# Mutating a minibinder against Hsp31

The target is Hsp31, a molecular chaperone also known as glyoxalase 3.

Target sequence: MKKVLIIVTNHATLGETDQANGTYAPELTHALSELLGAGFDYDIASIKGGQAPLYGTDIEGDAVNEKILADDDFQNRINNTIPVSQINGDNYDAIFYPGGFGLLSDLASNEDFAKISAKHYEDGGIVAAVCHGPGALLPITLSNGEKLLASKSVTGFTREEEIDFGTINDIPFLLEESLARSAARYSKVQPWQEFVIVDDRVITGQNPTSAHGVGRAIVEHLA

Starting minibinder, 89 residues: MSKPEKFAKLLKESLSYLSDEENGKEKAKERFKEIMGDDDILYSVYMQIFENRRKRYKKVVNNENPTESDIEFVENIKETIKERLEELK

A model of the two together, with the target as the first chain:
């Protein structure tokens, strides 16, 4: 049975504003739906452990989101996330970073998950992310001292999508610029269209529309 | 018209619904369904953007402790809202 480590933020606001945030639930639930459909198991971890903040939990008409959020097992896992200090990356076939704005304030500079992800990748594992999730890949440094992204083609949440969401002036940093500077190549499509890049064992999706596609790409690589 | 072009136009059109406290949300929903059909993924994105924008719009126009970012948002979209309202006459 394949097992995926899902890593989520503990930061509950949009940057330093008072606006409630965290992980964007549809990005987690849409990707997770693909993993569950393939019979995969999962764990949810965070830097501090415990309850992880979600937003986008009340979206009418998102049946996938509604079904997974209503599941008691999922609720138990998202409310009792495993702290980074208890994670052994060797137990997982893939690592997945869902998006939302909270992670820009913690995971994007977190060394502990970055070290776990680096070893995981070097041991043959998949590292995947969607939307703002690629921001959590920025600190990943391989054993040879090189950044993981320096040799990869990736995507992630765009400047245009930040403007559409109304967040461009509140985010701690502009993800598109950071990815364009840090990755071998940053690519994007028109806002809100599905776009997934697979470069070796790094899988990135541009936006919430891409979350199910990232989940499918994980399944396809592990099948 | 391509799917991305349809979605971009819907997002722009929806700005004209931000001031309608009673019916704006339902109008936004109806227009999405008319143009995009049963695209559940894009619907989730569309409604999240609409509610984010509506919240910021309300803060500014009702003077409910808007941040500079909220004010800038409304200033940046004022001309778009004005143009859309003229098109509906």
């Amino acid at each position: 049975m394949k097992k995926v480590l899902i890593i989520v933020t503990n930061h509950a606001t949009l940057g330093e504003t008072d606006q409630a945030n965290g992980t964007y639930a549809p990005e987690l639930t849409h990707a997770l739906s693909e993993l569950l459909g393939a019979g995969f198991d999962y764990d949810i971890a965070s830097i501090k452990g415990g309850q992880a903040p979600l937003y986008g939990t009340d979206i009418e008409g998102d049946a996938v989101n509604e079904k997974i959020l209503a599941d008691d097992d999922f609720q138990n896992r998202i409310n009792n996330t495993i702290p980074v200090s208890q994670i052994n990356g060797d137990n997982y076939d893939a690592i997945f970073y869902p998006g939302g704005f909270g992670l820009l304030s913690d995971l994007a500079s977190n060394e502990d998950f970055a070290k776990i992800s680096a070893k995981h990748y070097e041991d043959g594992g998949i590292v995947a992310a969607v939307c703002h999730g690629p921001g959590a890949l920025l600190p990943i440094t391989l054993s040879n001292g090189e950044k993981l992204l320096a040799s990869k083609s990736v995507t992630g949440f765009t400047r245009e999508e930040e403007i559409d969401f109304g967040t461009i002036n509140d985010i701690p940093f502009l993800l598109e610029e950071s990815l364009a500077r840090s990755a071998a190549r940053y690519s994007k499509v028109q806002p809100w269209q599905e776009f997934v890049i697979v470069d070796d064992r790094v899988i990135t999706g541009q936006n919430p529309t891409s979350a199910h596609g990232v989940g499918r790409a994980i399944v396809e690589h592990l099948a | 018209m391509s799917k991305p072009e349809k979605f971009a136009k819907l997002l722009k059109e929806s700005l004209s619904y931000l001031s309608d406290e009673e019916n704006g949300k339902e109008k936004a929903k109806e227009r999405f369904k008319e143009i995009m059909g049963d695209d559940d993924i894009l619907y989730s994105v569309y409604m999240q953007i609409f509610e984010n924008r509506r919240k910021r719009y309300k803060k500014v126009v009702n003077n409910e402790n808007p941040t500079e970012s909220d004010i800038e948002f409304v200033e940046n979209i004022k001309e778009t809202i004005k143009e859309r309202l003229e098109e509906l006459k």

The site combines target helices, bearing Pro26, His30, Asp164, Phe165 and Pro208, with loops bearing Tyr24, Ile59, Asp62, Asp170 and Trp192. All structures here are computed, so every effect on binding is a prediction rather than a measurement.

Each variant is made from, and compared with, the working design, the best so far. Mutations always refer to the binder.

## p.Ile41Tyr + p.Arg56Leu

Binder Ile41 rests against target Thr209 and His212, while binder Arg56 hydrogen-bonds to the target's Gly166 backbone. Is complex formation predicted to be favoured or disfavoured by these mutations?

Disfavoured. The tyrosine lies against target His30 instead, and the leucine, whose side chain cannot hydrogen-bond, only grazes Gly166. Either change could be responsible.

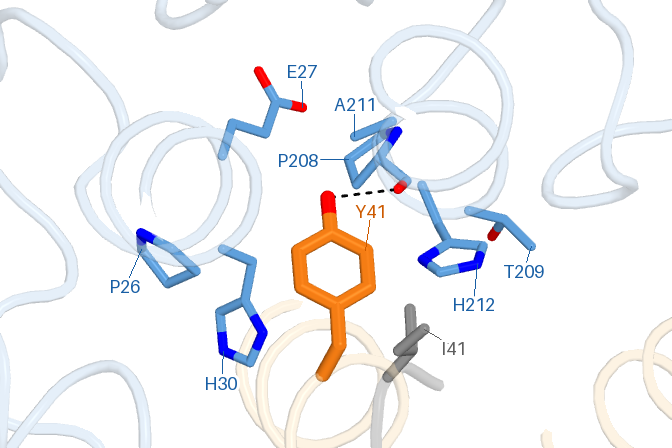
Binder p.Ile41Tyr near target His30, Thr209 and His212, with the old side chain gray, the new one orange and target residues blue. The close-ups each come from a single predicted structure, whose polar contacts are dashed; the text counts only contacts that most of the models share.

## p.Val45Phe

Binder Val45, in helix 3, nestles against target Trp192 and Pro208. Does this variant lose predicted affinity?

Yes, a great deal. No reliable placement emerges for the phenylalanine. Its ring is probably too large for a space that suits valine.

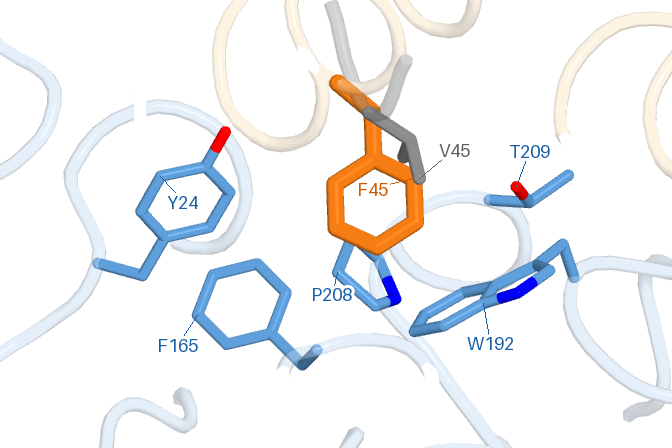
Binder p.Val45Phe beside target Trp192 and Pro208.

## p.Leu11Pro

Binder Leu11, in helix 1, just brushes target Asp164 and Trp192. Is the variant's modelled binding stronger or weaker?

Much weaker. The proline makes no lasting target contact, and binder Pro4, Leu42 and Ile49 lose contacts too. Proline lacks the backbone NH that a helix needs, so distortion of helix 1 is a likely cause.

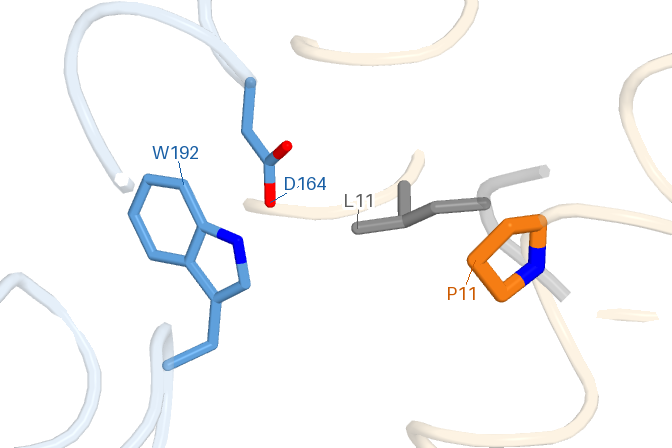
Binder p.Leu11Pro near target Asp164 and Trp192.

## p.Glu72Val

Binder Glu72, in helix 4, makes glancing contact with target Asn169. Is valine tolerated without loss of predicted affinity?

Yes, with little change. The valine has no consistent target partner, suggesting that the original contact contributes little. The working design keeps glutamate.

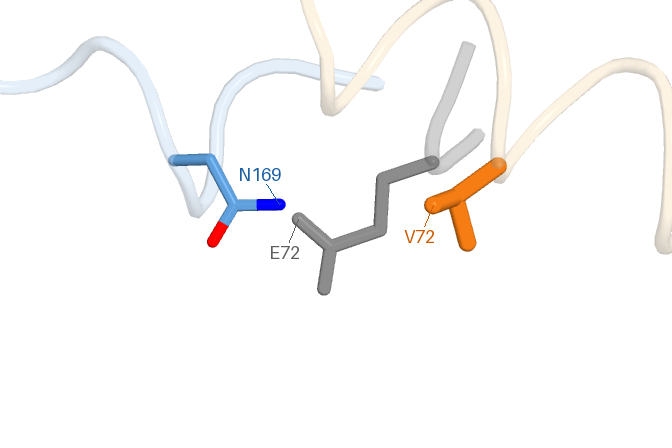
Binder p.Glu72Val near target Asn169.

## p.Leu11Phe + p.Ile49Met

Binder Leu11 skims target Asp164 and Trp192, while binder Ile49 sits against both and against target Phe165. Is this variant expected to bind better?

No, about the same. The methionine keeps isoleucine's partners and the phenylalanine meets Asp164, though binder Arg53 loses its salt bridge to that residue. These hydrophobic replacements appear to fit without net benefit, and neither is kept.

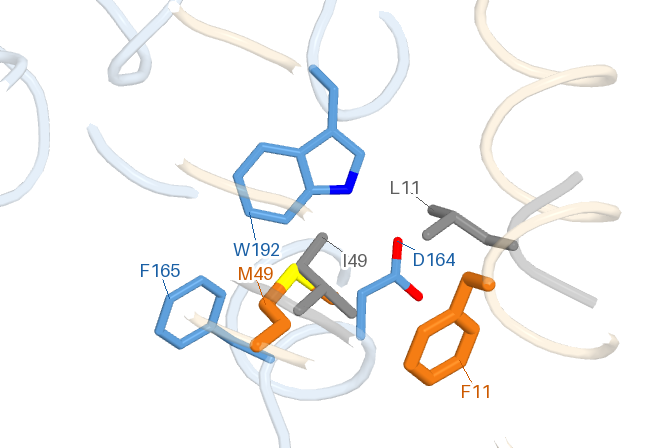
Binder p.Leu11Phe + p.Ile49Met with target Asp164, Phe165 and Trp192.

## p.Asp40Pro + p.Thr80Val

Binder Asp40, early in helix 3, grazes target Gly61, and binder Thr80, in helix 4, has no regular target contact. Does the model favour or disfavour complex formation with this pair?

It favours it, and both mutations enter the working design. The proline settles against target Gly61 and Asp62, while the valine still has no steady partner. Binder Ile41 gains target His30 and Pro208, and binder Ser44 switches its hydrogen bond from target Asp62 to Tyr24, although binder Arg56 lets go of target Gly166.

Proline often suits the start of a helix, and here it removes a negative charge near an acidic target loop. That may help, but neither mutation is tested alone.

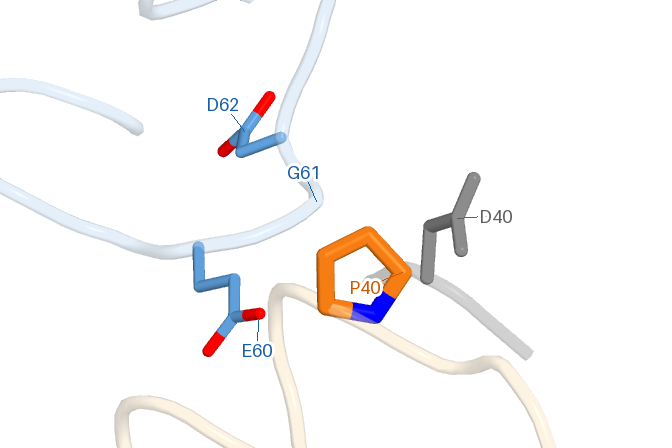
Binder p.Asp40Pro beside target Glu60, Gly61 and Asp62.

## p.Ile41Val + p.Ile49Val

Binder Ile41 now contacts target Pro26, His30 and Pro208, and binder Ile49 contacts target Asp164, Phe165 and Trp192. Is affinity predicted to fall with valine at both positions?

Yes, it falls. Binder Val41 reaches only target Thr209, and binder Val49 only target Phe165. Each is a carbon shorter than isoleucine and probably fills its space less well, though their effects cannot be separated.

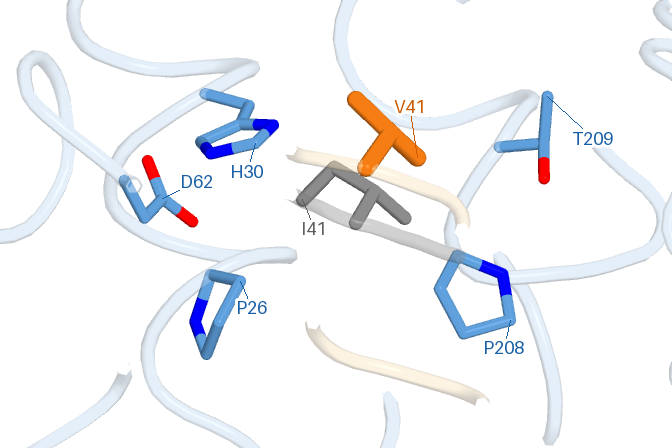
Binder p.Ile41Val near target Pro26, His30, Pro208 and Thr209.

## p.Arg53Trp

Binder Arg53, in helix 3, hydrogen-bonds to the backbone of target Asp164. Which word fits the variant's predicted binding, stronger or weaker?

Stronger, so Trp53 joins the working design. Tryptophan, whose ring NH is also a donor, preserves the backbone bond. Binder Arg56 regains target Gly166 and forms a salt bridge with target Asp170, while binder Arg84 forms one with target Asp164. Removing a positive charge may leave these arginines freer to pair with the target's acids.

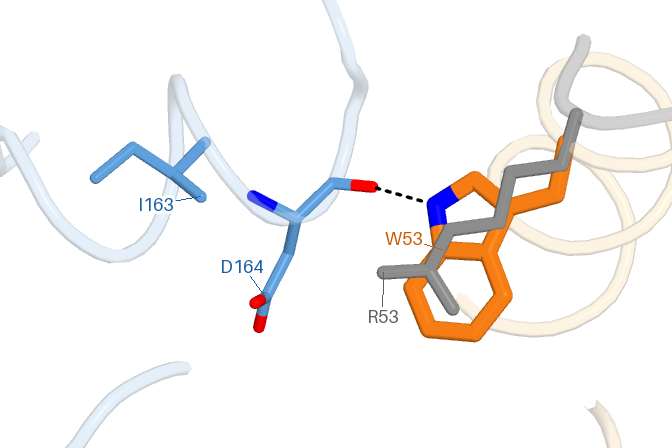
Binder p.Arg53Trp beside target Ile163 and Asp164.

## p.Lys3Gln + p.Arg56Ser

Binder Lys3 leans on target Gln193, and binder Arg56 holds target Gly166 and Asp170. Can both be replaced without a drop in computed affinity?

No, the drop is large. Neither new residue stays in touch with the target, although binder Ser69 picks up a hydrogen bond to target Asp170. Serine lacks arginine's reach and charge, a plausible cause, but both variants that replace Arg56 also carry another mutation.

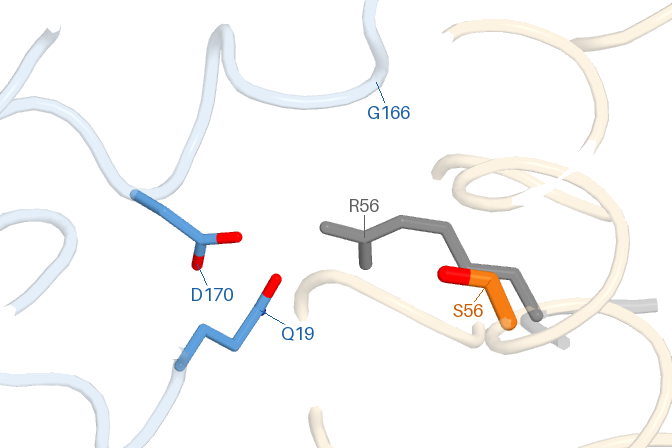
Binder p.Arg56Ser near target Gly166 and Asp170.

## p.Tyr46Phe

Binder Tyr46, in helix 3, has no persistent contact with the target. Is the binder predicted to bind better without this hydroxyl?

No, far worse. The phenylalanine also stays clear of the target, while binder Pro4 and Leu88 both lose target Gln190. The contacts do not readily explain so large an effect; the hydroxyl may support the binder's own fold.

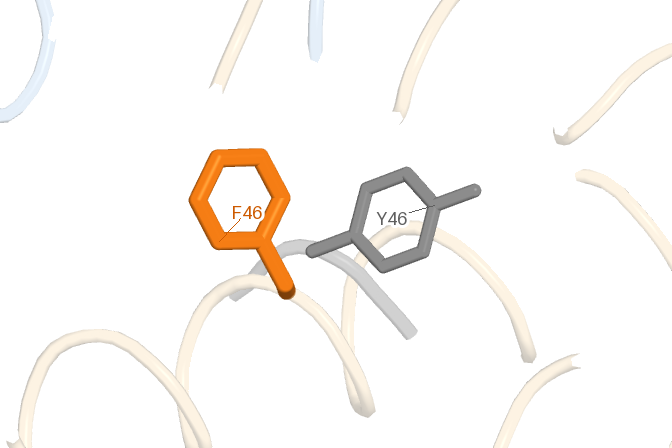
Binder p.Tyr46Phe, with no target residue close enough to be drawn.

## p.Phe7Leu + p.Gln48Gly

Binder Phe7 lies against target Trp192. Binder Gln48 hydrogen-bonds to target Tyr24 and presses on both it and target Phe165. Is the modelled complex favoured or disfavoured by these replacements?

Strongly disfavoured, and the binder shifts position. The leucine loses Trp192, and the glycine only brushes target Tyr24 and Ile59. Lost packing against these aromatic rings could explain it, as could glycine loosening helix 3.

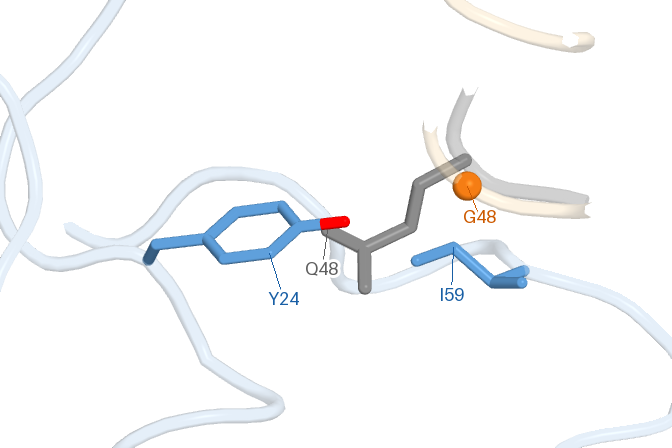
Binder p.Gln48Gly near target Tyr24 and Ile59, with the old binder laid onto the new pose.

## p.Arg84Trp

Binder Arg84, in helix 4, forms a salt bridge with target Asp164 and rests on target Pro191. Does tryptophan here cost predicted affinity?

Yes, heavily. It holds neither partner, and binder Leu88 loses target Gln190. A neutral ring cannot replace the charge pair, which probably helps anchor this helix.

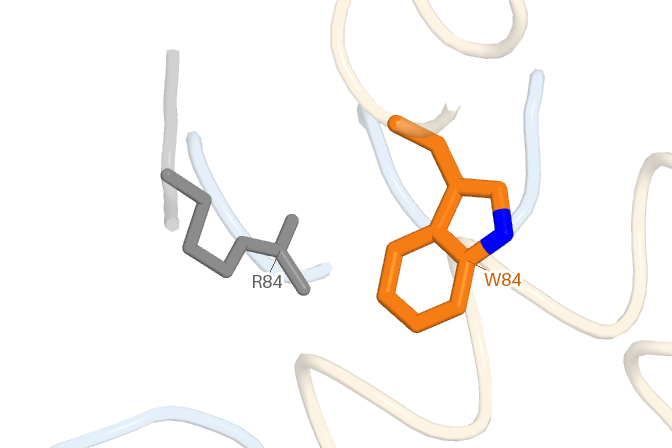
Binder p.Arg84Trp, with the old binder laid onto the new pose and no target residue close enough to be drawn.

## p.Gln48Glu + p.Arg84Phe

Binder Gln48 contacts target Tyr24 and Phe165, and binder Arg84 contacts target Asp164 and Pro191. Should this variant's computed binding be called stronger or weaker?

Weaker. The glutamate keeps its packing but loses the hydrogen bond to Tyr24, and the phenylalanine makes no stable target contact. This fits a need for positive charge at binder position 84, though the loss is milder than with tryptophan and the glutamate's share is unknown.

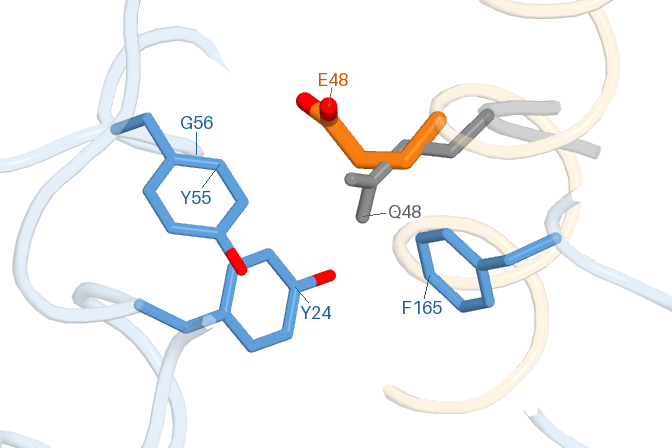
Binder p.Gln48Glu beside target Tyr24, Tyr55 and Phe165.

## p.Ile49Trp + p.Ser69Arg

Binder Ile49 sits against target Asp164, Phe165 and Trp192, while binder Ser69 lightly touches target Asn169 and Asp170. Are these mutations tolerated without loss of expected affinity?

No, much is lost. The arginine makes only marginal contacts. Binder Trp49 keeps Phe165 and bonds to the Asp164 backbone, but gives up Trp192, and binder Trp53 and Arg56 lose their existing bonds to the target backbone. The bulky ring may displace its neighbours, though the arginine could also contribute.

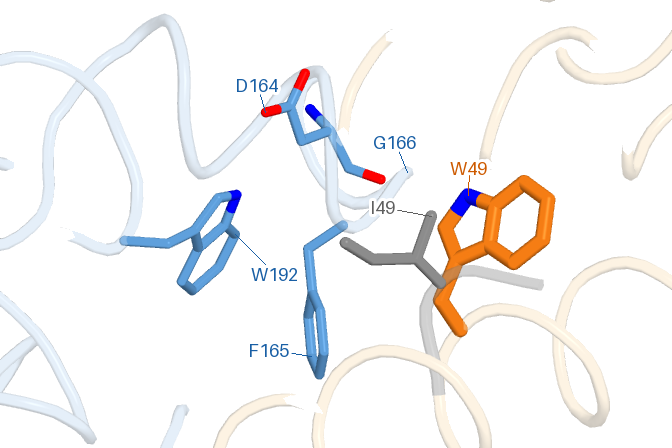
Binder p.Ile49Trp among target Asp164, Phe165, Gly166 and Trp192.

## p.Pro40Asp + p.Tyr43Phe

Binder Pro40 rests on target Gly61 and Asp62, and binder Tyr43 grazes target Glu60. Does the model have the binder binding better with this pair?

Yes, better, and both mutations are kept. The phenylalanine lies against target Ile59 and Gly61. The restored aspartate hydrogen-bonds to the target's Ala63 backbone, despite sitting near the like charge of target Asp62, and binder Ser44 again bonds to Asp62.

Losing the hydroxyl may let the ring settle closer to the loop, but credit cannot be divided. Proline at binder position 40 is evidently dispensable in this setting.

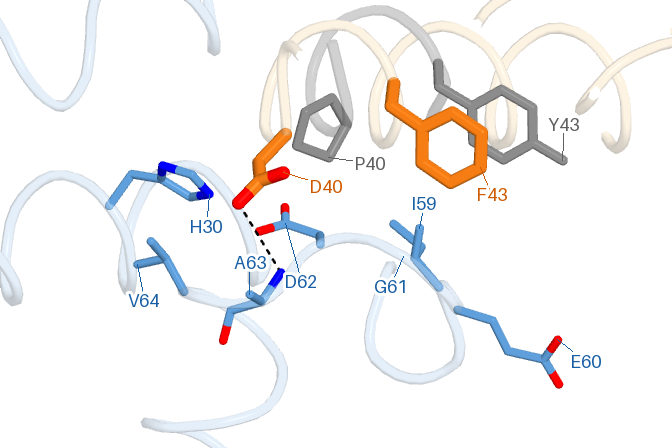
Binder p.Pro40Asp + p.Tyr43Phe beside target Ile59, Gly61, Asp62 and Ala63.

## The resulting design

The best design overall carries p.Tyr43Phe + p.Arg53Trp + p.Thr80Val. Its predicted binding is far better than that of the starting design, and its interface is modelled with confidence. Binder Val80 now rests against target Ile163.

Final sequence: MSKPEKFAKLLKESLSYLSDEENGKEKAKERFKEIMGDDDILFSVYMQIFENWRKRYKKVVNNENPTESDIEFVENIKEVIKERLEELK

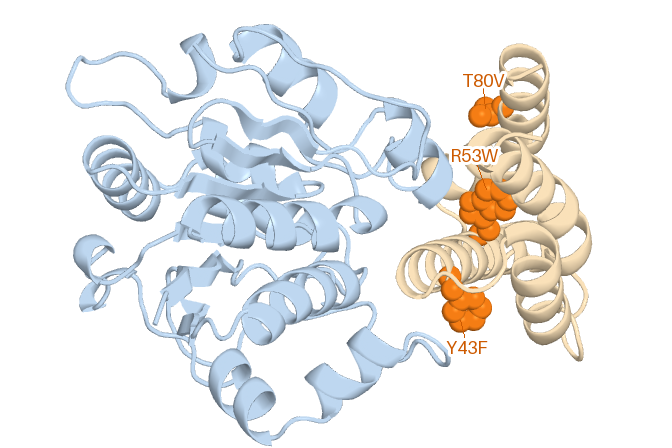
The whole final complex, with the target pale blue, the binder pale orange and side chains that differ from the start as orange spheres.

## What Hsp31 wants from a binder

The predictions favour closely fitted hydrophobic side chains along binder helix 3: Ile41 against target Pro26 and His30, Phe43 against target Ile59, Val45 against target Trp192 and Pro208, and Ile49, or perhaps methionine, against target Phe165 and Trp192. Binder Phe7 also covers Trp192 from helix 1.

Around these they favour binder Ser44 and Gln48 beside target Tyr24, binder Trp53 bonding to the target's Asp164 backbone, and binder Arg56 and Arg84 pairing with target Asp170 and Asp164 respectively. Support for several of these choices comes only from paired mutations.

In the binder, the predictions argue against proline at 11, a bulky ring at 45 or 84, and removing the Tyr46 hydroxyl. More tentatively, they discourage aromatic rings or shorter side chains at 41 and 49, and replacing Phe7, Gln48 or Arg56.